Engineer: The starting nanobody is: QVQLVESGGGMVQPGGSLRLSCAASGFVSSIPLMSWVRRAPGKGPEWVSTISLKDGKTSYADSVKGRFTISRDNAKNTLYLQMNSLKPEDTALYYCTALARPPGGGSRVADLYWGQGTQVTVSS
Its target, an HPr domain-containing protein from candidate-phyla bacteria, is: MIREKITILNENGLHALPASRFVRLAEKFKSDVTIAKDDVEVSGKSIMGILTLACEKGSKVVLTTSGDDEEKAMNALRKILEGQD

The predicted pose of the binder on its target:
């Protein structure tokens, strides 16, 4: 299990397109993926969970990946949160 | 478990207003976030707005900012969506949703709960 505190640097936060990119990428990994904001934790593979979490630029979140590919999942998903278009 | 019932939908002319309500019941004391999500004919779900039940902070999709207002009456466990300056593209089935931990305390990951939806139709 890898757990990282990440500040969302994407200009649009986790809305619409960035949220879709995040979920589509997360679904490619075998690891469990969760993201938490203000102690509310949702699956990183749930598009509506991610959207309704309502993360904005500057939001501080905890990304958790757990599984055989957890390191690859963490590295890839962090890039989306940190504004890697 | 959490039960959500929407009401207040109907037909309205462009430029009109509607106020949607969502009554929440069940294990409501554990709900930190509530949202409105809509589904237009032939399209997938679109997030509209979220309110934090912890601090009252609100967020809106760009397509509704300045026209819609999310709010909650804590005493009645009721979520509202005030919709002003309605447009034909706002026509959709509107769902109330909640992010809440399942009862029993075994998982820290919230589940997303949905109501059955209330229809909003904006047409001339």
């Amino acid at each position: 299990m890898i757990r990282e505190k990440i500040t969302i640097l994407n200009e649009n936060g986790l809305h619409a397109l960035p949220a879709s990119r995040f979920v589509r990428l997360a679904e490619k990994f075998k690891s469990d993926v969760t993201i938490a904001k203000d102690d509310v934790e949702v699956s990183g593979k749930s598009i509506m969970g991610i959207l309704t979490l309502a993360c904005e630029k500057g939001s501080k979140v905890v990304l958790t990946t757990s599984g055989d590919d957890e390191e690859k999942a963490m590295n890839a998903l962090r890039k989306i949160l940190e504004g890697q278009d | 478990q959490v039960q959500l019932v929407e009401s207040g939908g109907g037909m309205v002319q462009p430029g009109g207003s509607l106020r949607l309500s969502c009554a929440a019941s069940g294990f409501v004391s554990s709900i930190p976030l509530m949202s409105w999500v809509r589904r237009a004919p032939g399209k997938g779900p679109e997030w509209v707005s979220t309110i934090s039940l912890k601090d009252g902070k609100t967020s809106y999709a760009d397509s509704v900012k300045g026209r819609f207002t999310i709010s909650r009456d804590n005493a009645k466990n009721t979520l509202y969506l005030q919709m002003n300056s309605l447009k034909p593209e706002d026509t959709a089935l509107y769902y109330c949703t909640a992010l809440a931990r399942p009862p029993g305390g075994g998982s820290r990951v919230a589940d997303l709960y949905w109501g059955q939806g209330t229809q909003v139709t904006v047409s001339s």
How does the nanobody sit?

Analyst: Every structure and effect here comes from computation, not measurement. Numbering runs sequentially along each chain, without an antibody scheme. The binder's framework residues Val37, Trp47 and Trp114 cover a helical target patch at Met48, Leu51 and Thr52. CDR1 and CDR3 reach both that patch and the target strand from Val40 to Val42, while CDR2 meets target Thr52, Ala54 and Glu56.

Engineer: Binder Val109, in CDR3, rests against target Glu41 and Val42. What does Val109 to Ile do to the predicted strength of the complex?

Analyst: Nothing notable, so the parent sequence stays. Isoleucine also reaches target Thr34, which apparently adds little.

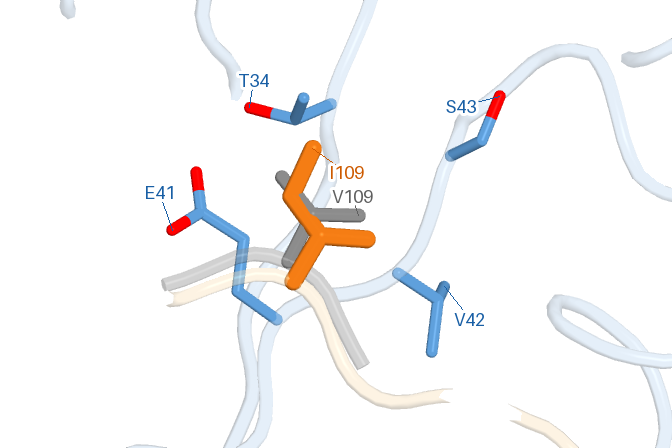
Val109 to Ile, with the old side chain gray, the new one orange, and target Thr34, Glu41, Val42 and Ser43 blue. Here and below, any dashes link polar atoms that lie close in one sampled model; only those that persist from model to model count as bonds in the text.

Engineer: At the same spot, does Val109 to Glu lose or gain affinity?

Analyst: It loses predicted affinity and is dropped. Glutamate gives up target Val42 and lies close to target Glu41, where the like charges probably repel.

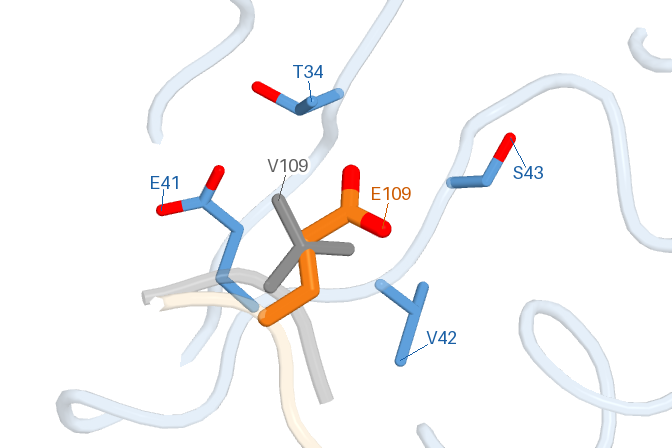
Val109 to Glu beside target Glu41 and Val42.

Engineer: Binder Leu33 touches target Val40 and Leu53, and Ser35 touches target Thr52. Binder Thr50 and Ser59 hydrogen-bond to the target's Thr52 backbone and Glu56, respectively. What happens with Leu33 to Ile, Ser35 to Arg, Thr50 to Ile and Ser59 to His?

Analyst: Predicted binding decreases sharply, and none is kept. No reliable pose emerges. Arginine may crowd the helix, but no single change can be blamed.

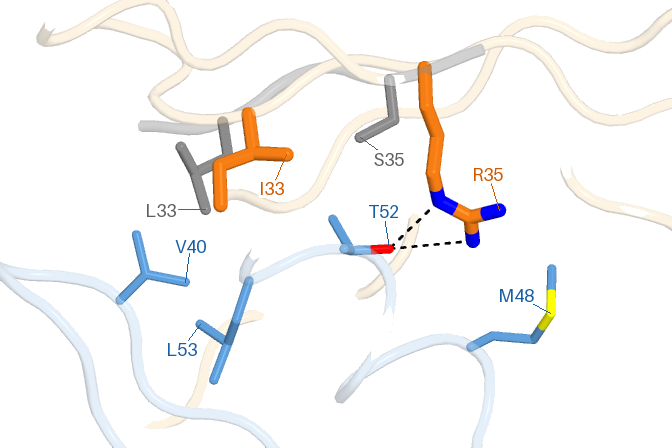
Leu33 to Ile and Ser35 to Arg, with target Val40, Thr52 and Leu53.

Engineer: CDR3's Leu112 lies against target Met48 and Thr52. Is the Leu112 to Ala variant a stronger binder?

Analyst: Yes, it is predicted stronger and becomes the parent sequence. Alanine keeps only Met48. Binder Val37 and Pro45 gain target Leu51, and binder Ser35 takes over Thr50's hydrogen bond, though Ser59 loses its bond and Trp47 leaves target Thr52. The smaller side chain may let the framework settle against the helix.

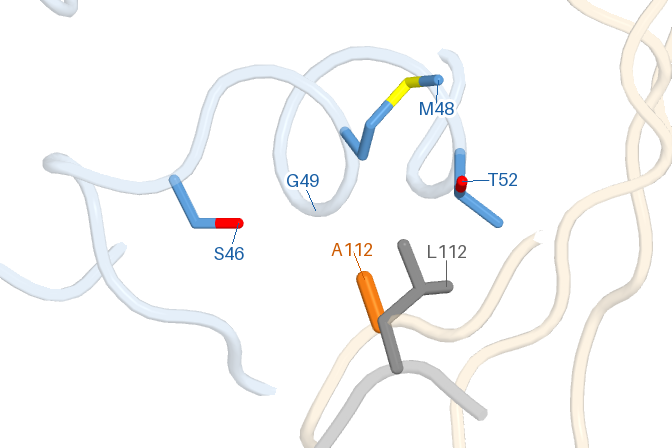
Leu112 to Ala near target Met48 and Thr52.

Engineer: In CDR3, Thr97 hydrogen-bonds to target Thr52, Leu99 contacts target Val42, Thr52 and Leu53, Arg108 grazes target Glu41, and Val109 lies on the strand. Is binding worse after Thr97 to Val, Leu99 to Met, Arg108 to Gln and Val109 to Ile?

Analyst: Yes, far worse in the prediction, so the parent sequence stands. Val97 only brushes target Thr52, Met99 trades target Leu53 for Gly49, Gln108 stays peripheral, and Ile109 adds target Thr34. Binder Ser35 loses its hydrogen bond. This round alone cannot separate the causes.

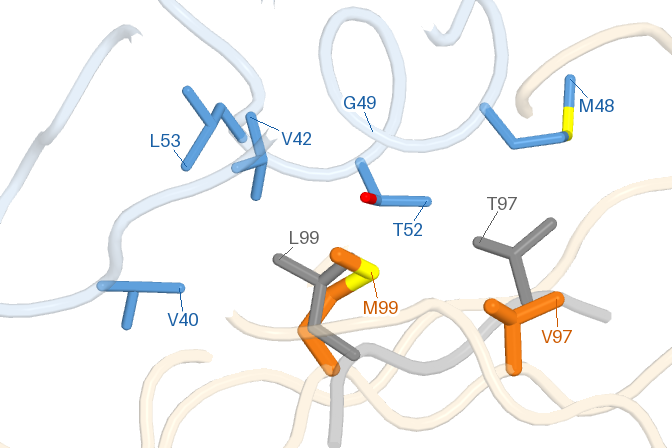
Leu99 to Met and Thr97 to Val, with target Val42, Gly49, Thr52 and Leu53.

Engineer: Does Leu99 to Met alone, at that contact between strand and helix, hurt binding?

Analyst: Yes, predicted binding suffers greatly, and leucine stays. The binder has no dependable placement. Branched leucine may fill this site in a way that flexible methionine cannot.

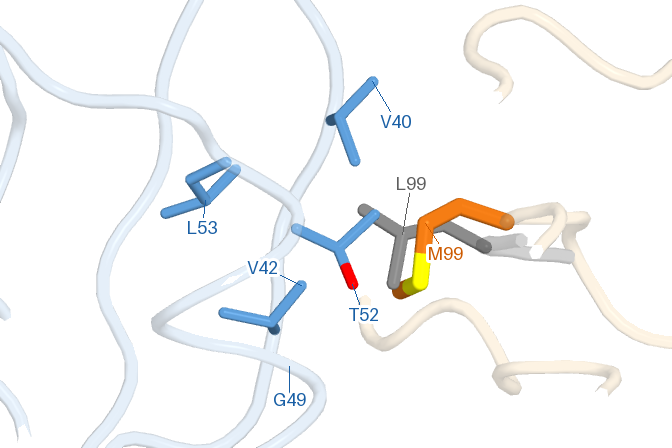
Leu99 to Met among target Val42, Thr52 and Leu53.

Engineer: Binder Ser35 bonds to target Thr52's backbone, Leu99 and Val109 share target Val42, and Ala110 pairs backbones with target Glu41. What do Ser35 to Tyr, Leu99 to Phe, Val109 to Arg and Ala110 to Leu do to the complex?

Analyst: They are predicted to weaken it greatly and are discarded. The pose is uncertain. All four add bulk, so crowding is plausible.

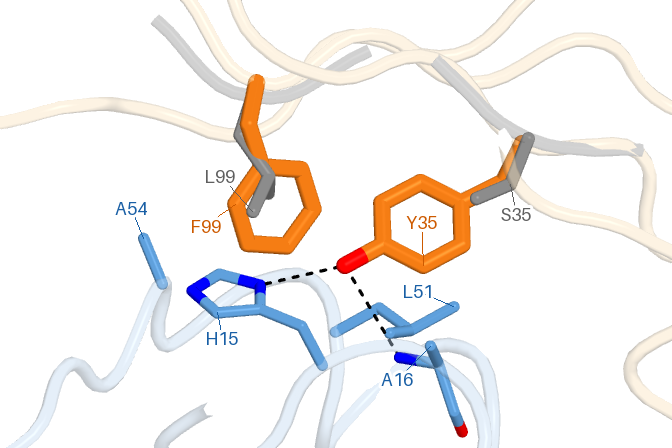
Leu99 to Phe and Ser35 to Tyr, the old binder overlaid on the new pose, with target His15, Ala16, Leu51 and Ala54.

Engineer: Binder Val109 still touches target Glu41 and Val42. With Ala112 present, does Val109 to Ile lose or gain affinity?

Analyst: Neither, as modelled, so valine remains. The added contact with target Thr34 again seems to matter little.

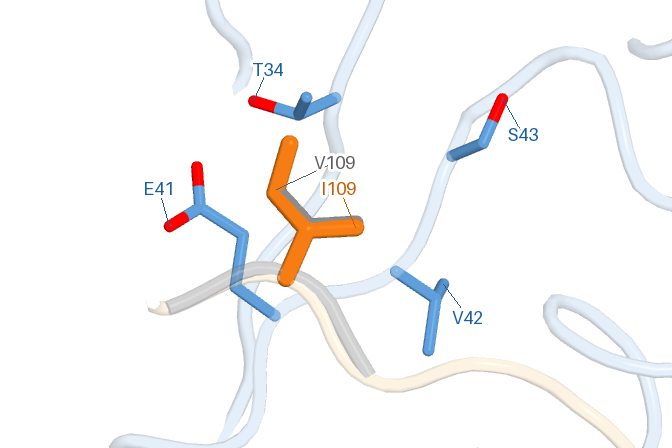
Val109 to Ile beside target Thr34, Glu41 and Val42.

Engineer: CDR1's Pro32 touches target Val40, while CDR3's Gly106 and Asp111 have no lasting target contact. What happens if Pro32 to Leu, Gly106 to Ser and Asp111 to Asn accompany Val109 to Ile?

Analyst: Predicted binding increases, and all four enter the parent sequence. Leu32 keeps target Val40, Ile109 adds target Thr34, Ser106 and Asn111 form no steady contacts, and Ala112 eases off target Met48. These contacts don't explain the gain, since isoleucine alone is neutral.

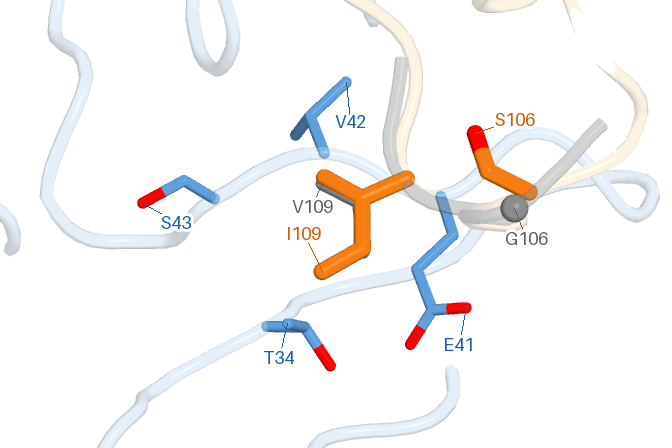
Val109 to Ile and Gly106 to Ser, with target Thr34, Glu41 and Val42.

Engineer: Binder Leu99 still bridges target Val42, Thr52 and Leu53. Is Leu99 to Thr a stronger binder?

Analyst: No, it is predicted weaker and is set aside. Threonine keeps only Thr52, although binder Leu33 and Thr50 gain contacts. It is probably too short and polar to span this hydrophobic site.

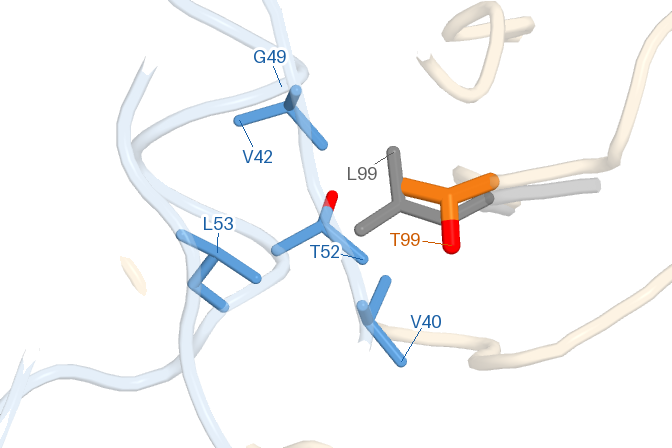
Leu99 to Thr among target Val42, Thr52 and Leu53.

Engineer: Binder Arg108 only skims target Glu41. Is binding worse after Arg108 to His?

Analyst: No, predicted binding is about the same, and arginine stays. Histidine makes equally light contact, suggesting that the positive charge contributes little.

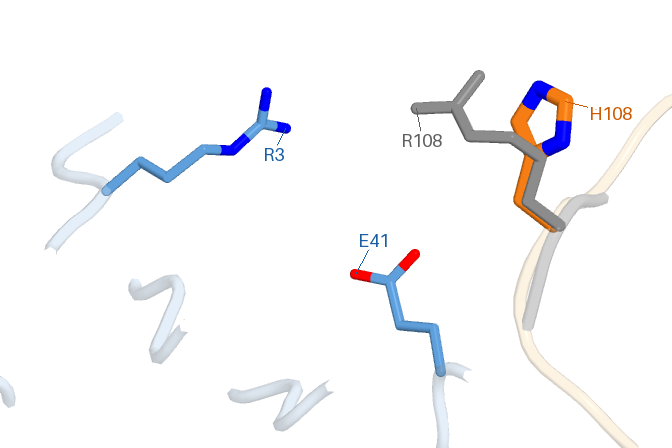
Arg108 to His near target Arg3 and Glu41.

Engineer: Binder Ser35 and Leu99 meet target Thr52, Thr50 touches target Ala54, and Ile109 lies along the strand. Do Ser35 to Thr, Thr50 to Asn, Leu99 to Phe and Ile109 to Thr hurt binding?

Analyst: Yes, predicted binding suffers badly, so none carries forward. Without a trustworthy pose the cause is unclear, though the single changes at Leu99 make its replacement a suspect.

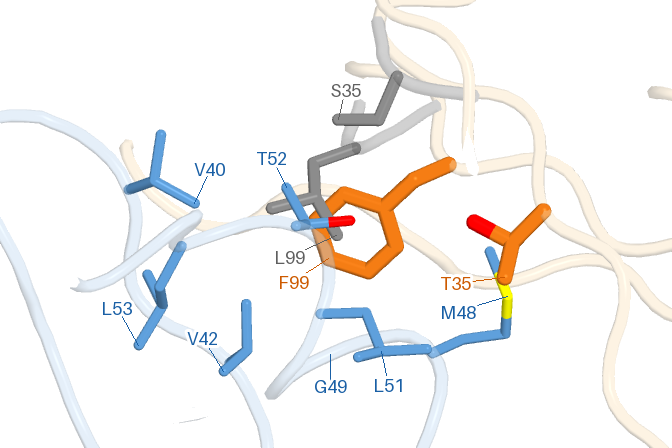
Leu99 to Phe and Ser35 to Thr, with target Val42, Thr52 and Leu53.

Engineer: Binder Leu32 touches target Val40, Thr97 and Leu99 meet target Thr52, and Arg108 grazes target Glu41. What do Leu32 to Val, Thr97 to Asn, Leu99 to Phe and Arg108 to Lys do to the complex?

Analyst: They weaken it severely in the prediction, and the parent sequence holds. No placement is convincing. Phenylalanine may be too bulky, but it is not isolated here.

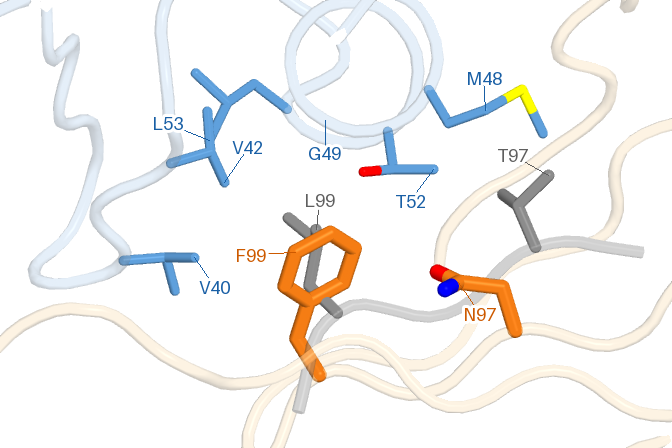
Leu99 to Phe and Thr97 to Asn, with target Val42, Met48 and Thr52.

Engineer: Binder Leu32, Arg108 and Ile109 face the target strand, and Thr50 rests on target Ala54. Is affinity lost or gained with Leu32 to Phe, Thr50 to Tyr, Arg108 to Leu and Ile109 to Leu?

Analyst: Much predicted affinity is lost, and the set is dropped. The pose is unreliable even with Leu99 intact. The new aromatic rings may not fit.

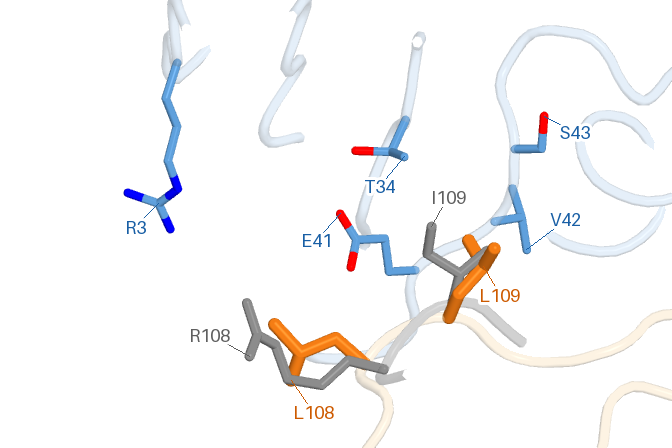
Ile109 to Leu and Arg108 to Leu, with target Thr34, Glu41 and Val42.

Engineer: Binder Leu33 and Thr50 touch target Leu53 and Ala54, respectively. Binder Ala98 brushes target Thr52, and Ala112 skims target Ser46, Met48 and Gly49. What happens with Leu33 to Met, Thr50 to His, Ala98 to Gln and Ala112 to Tyr?

Analyst: Predicted binding falls steeply, and nothing is kept. The new contacts are too uncertain to read. Tyrosine adds bulk where trimming helps, though any of the four could contribute.

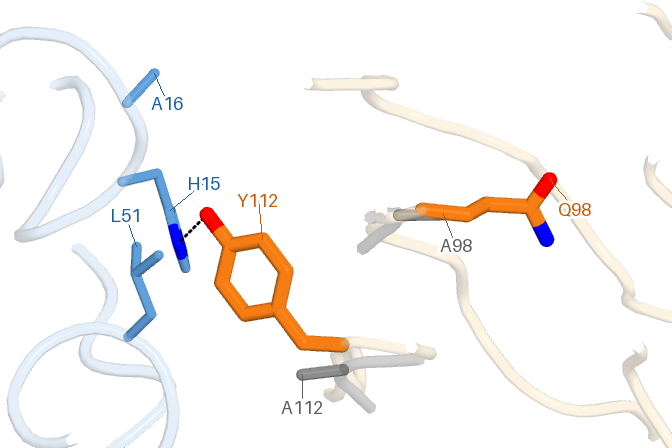
Ala112 to Tyr and Ala98 to Gln, the old binder overlaid on the new pose, with target His15, Ala16 and Leu51.

Engineer: Back at the glancing contact with target Glu41, is Arg108 to Tyr a stronger binder?

Analyst: No, it is predicted equivalent, so arginine remains. Tyrosine also hardly reaches Glu41, consistent with a tolerant edge position.

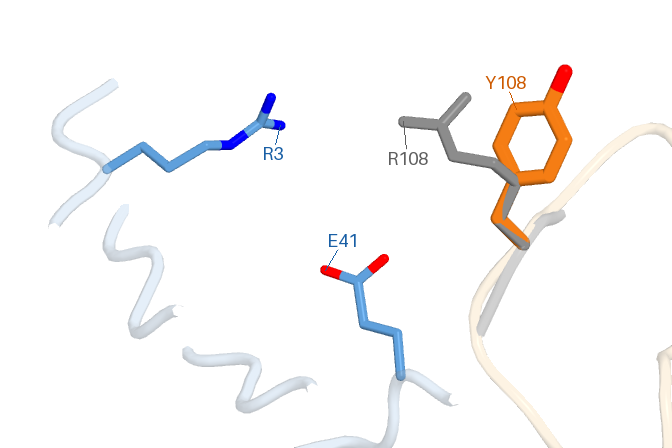
Arg108 to Tyr near target Arg3 and Glu41.

Engineer: Binder Thr97 touches and hydrogen-bonds to target Thr52. Is binding worse after Thr97 to Val alone?

Analyst: No, it is predicted to bind better and is kept. Valine contacts target Met48. Binder Ser35 now bonds to target Thr52's side chain instead of its backbone, Leu33 gains target Val40 and Thr52, and Leu99 loses target Leu53. Replacing a hydroxyl with a methyl probably suits the nonpolar methionine. In the earlier combination, Leu99 to Met likely masks this benefit.

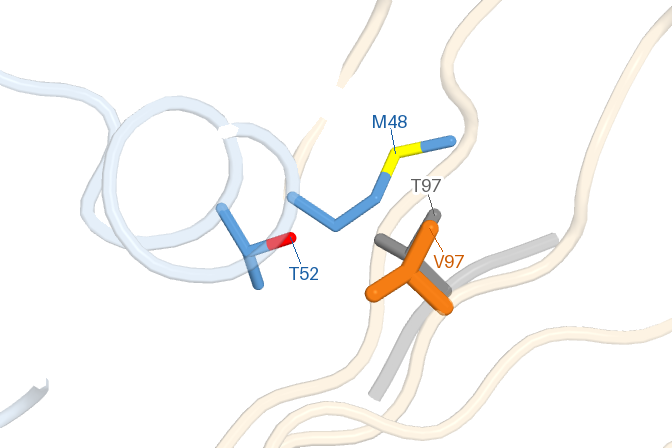
Thr97 to Val beside target Met48 and Thr52.

Engineer: Which design is best overall?

Analyst: The one carrying Pro32 to Leu, Thr97 to Val, Gly106 to Ser, Val109 to Ile, Asp111 to Asn and Leu112 to Ala. Its interface is confidently modelled, and its predicted binding is far better than at the start. Its sequence is: QVQLVESGGGMVQPGGSLRLSCAASGFVSSILLMSWVRRAPGKGPEWVSTISLKDGKTSYADSVKGRFTISRDNAKNTLYLQMNSLKPEDTALYYCVALARPPGGSSRIANAYWGQGTQVTVSS

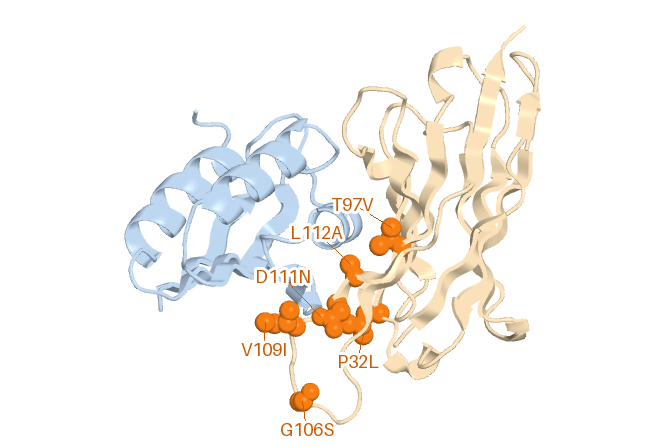
The final complex, with the target pale blue, the binder pale orange and the changed side chains as orange spheres.

Engineer: What does this target want from a binder?

Analyst: The predictions favor nonpolar cover over target Met48 and Leu51, supplied by binder Val37, Pro45, Trp47, Tyr95, Val97 and Trp114, with a small residue at 112. They favor leucine at binder 99, bridging target Val42 and Thr52, and small hydroxyl side chains at binder 35 and 50 to hydrogen-bond with that threonine. Along the target strand, they favor aliphatic contacts from binder 32, 33 and 109, plus Ala110's backbone pairing, while binder 108 tolerates variety. The evidence for 32, 33, 35, 50 and 110 rests only on contacts and combined changes. The predictions argue against replacing Leu99, putting a negative charge beside target Glu41, and adding several bulky side chains to the interface at once.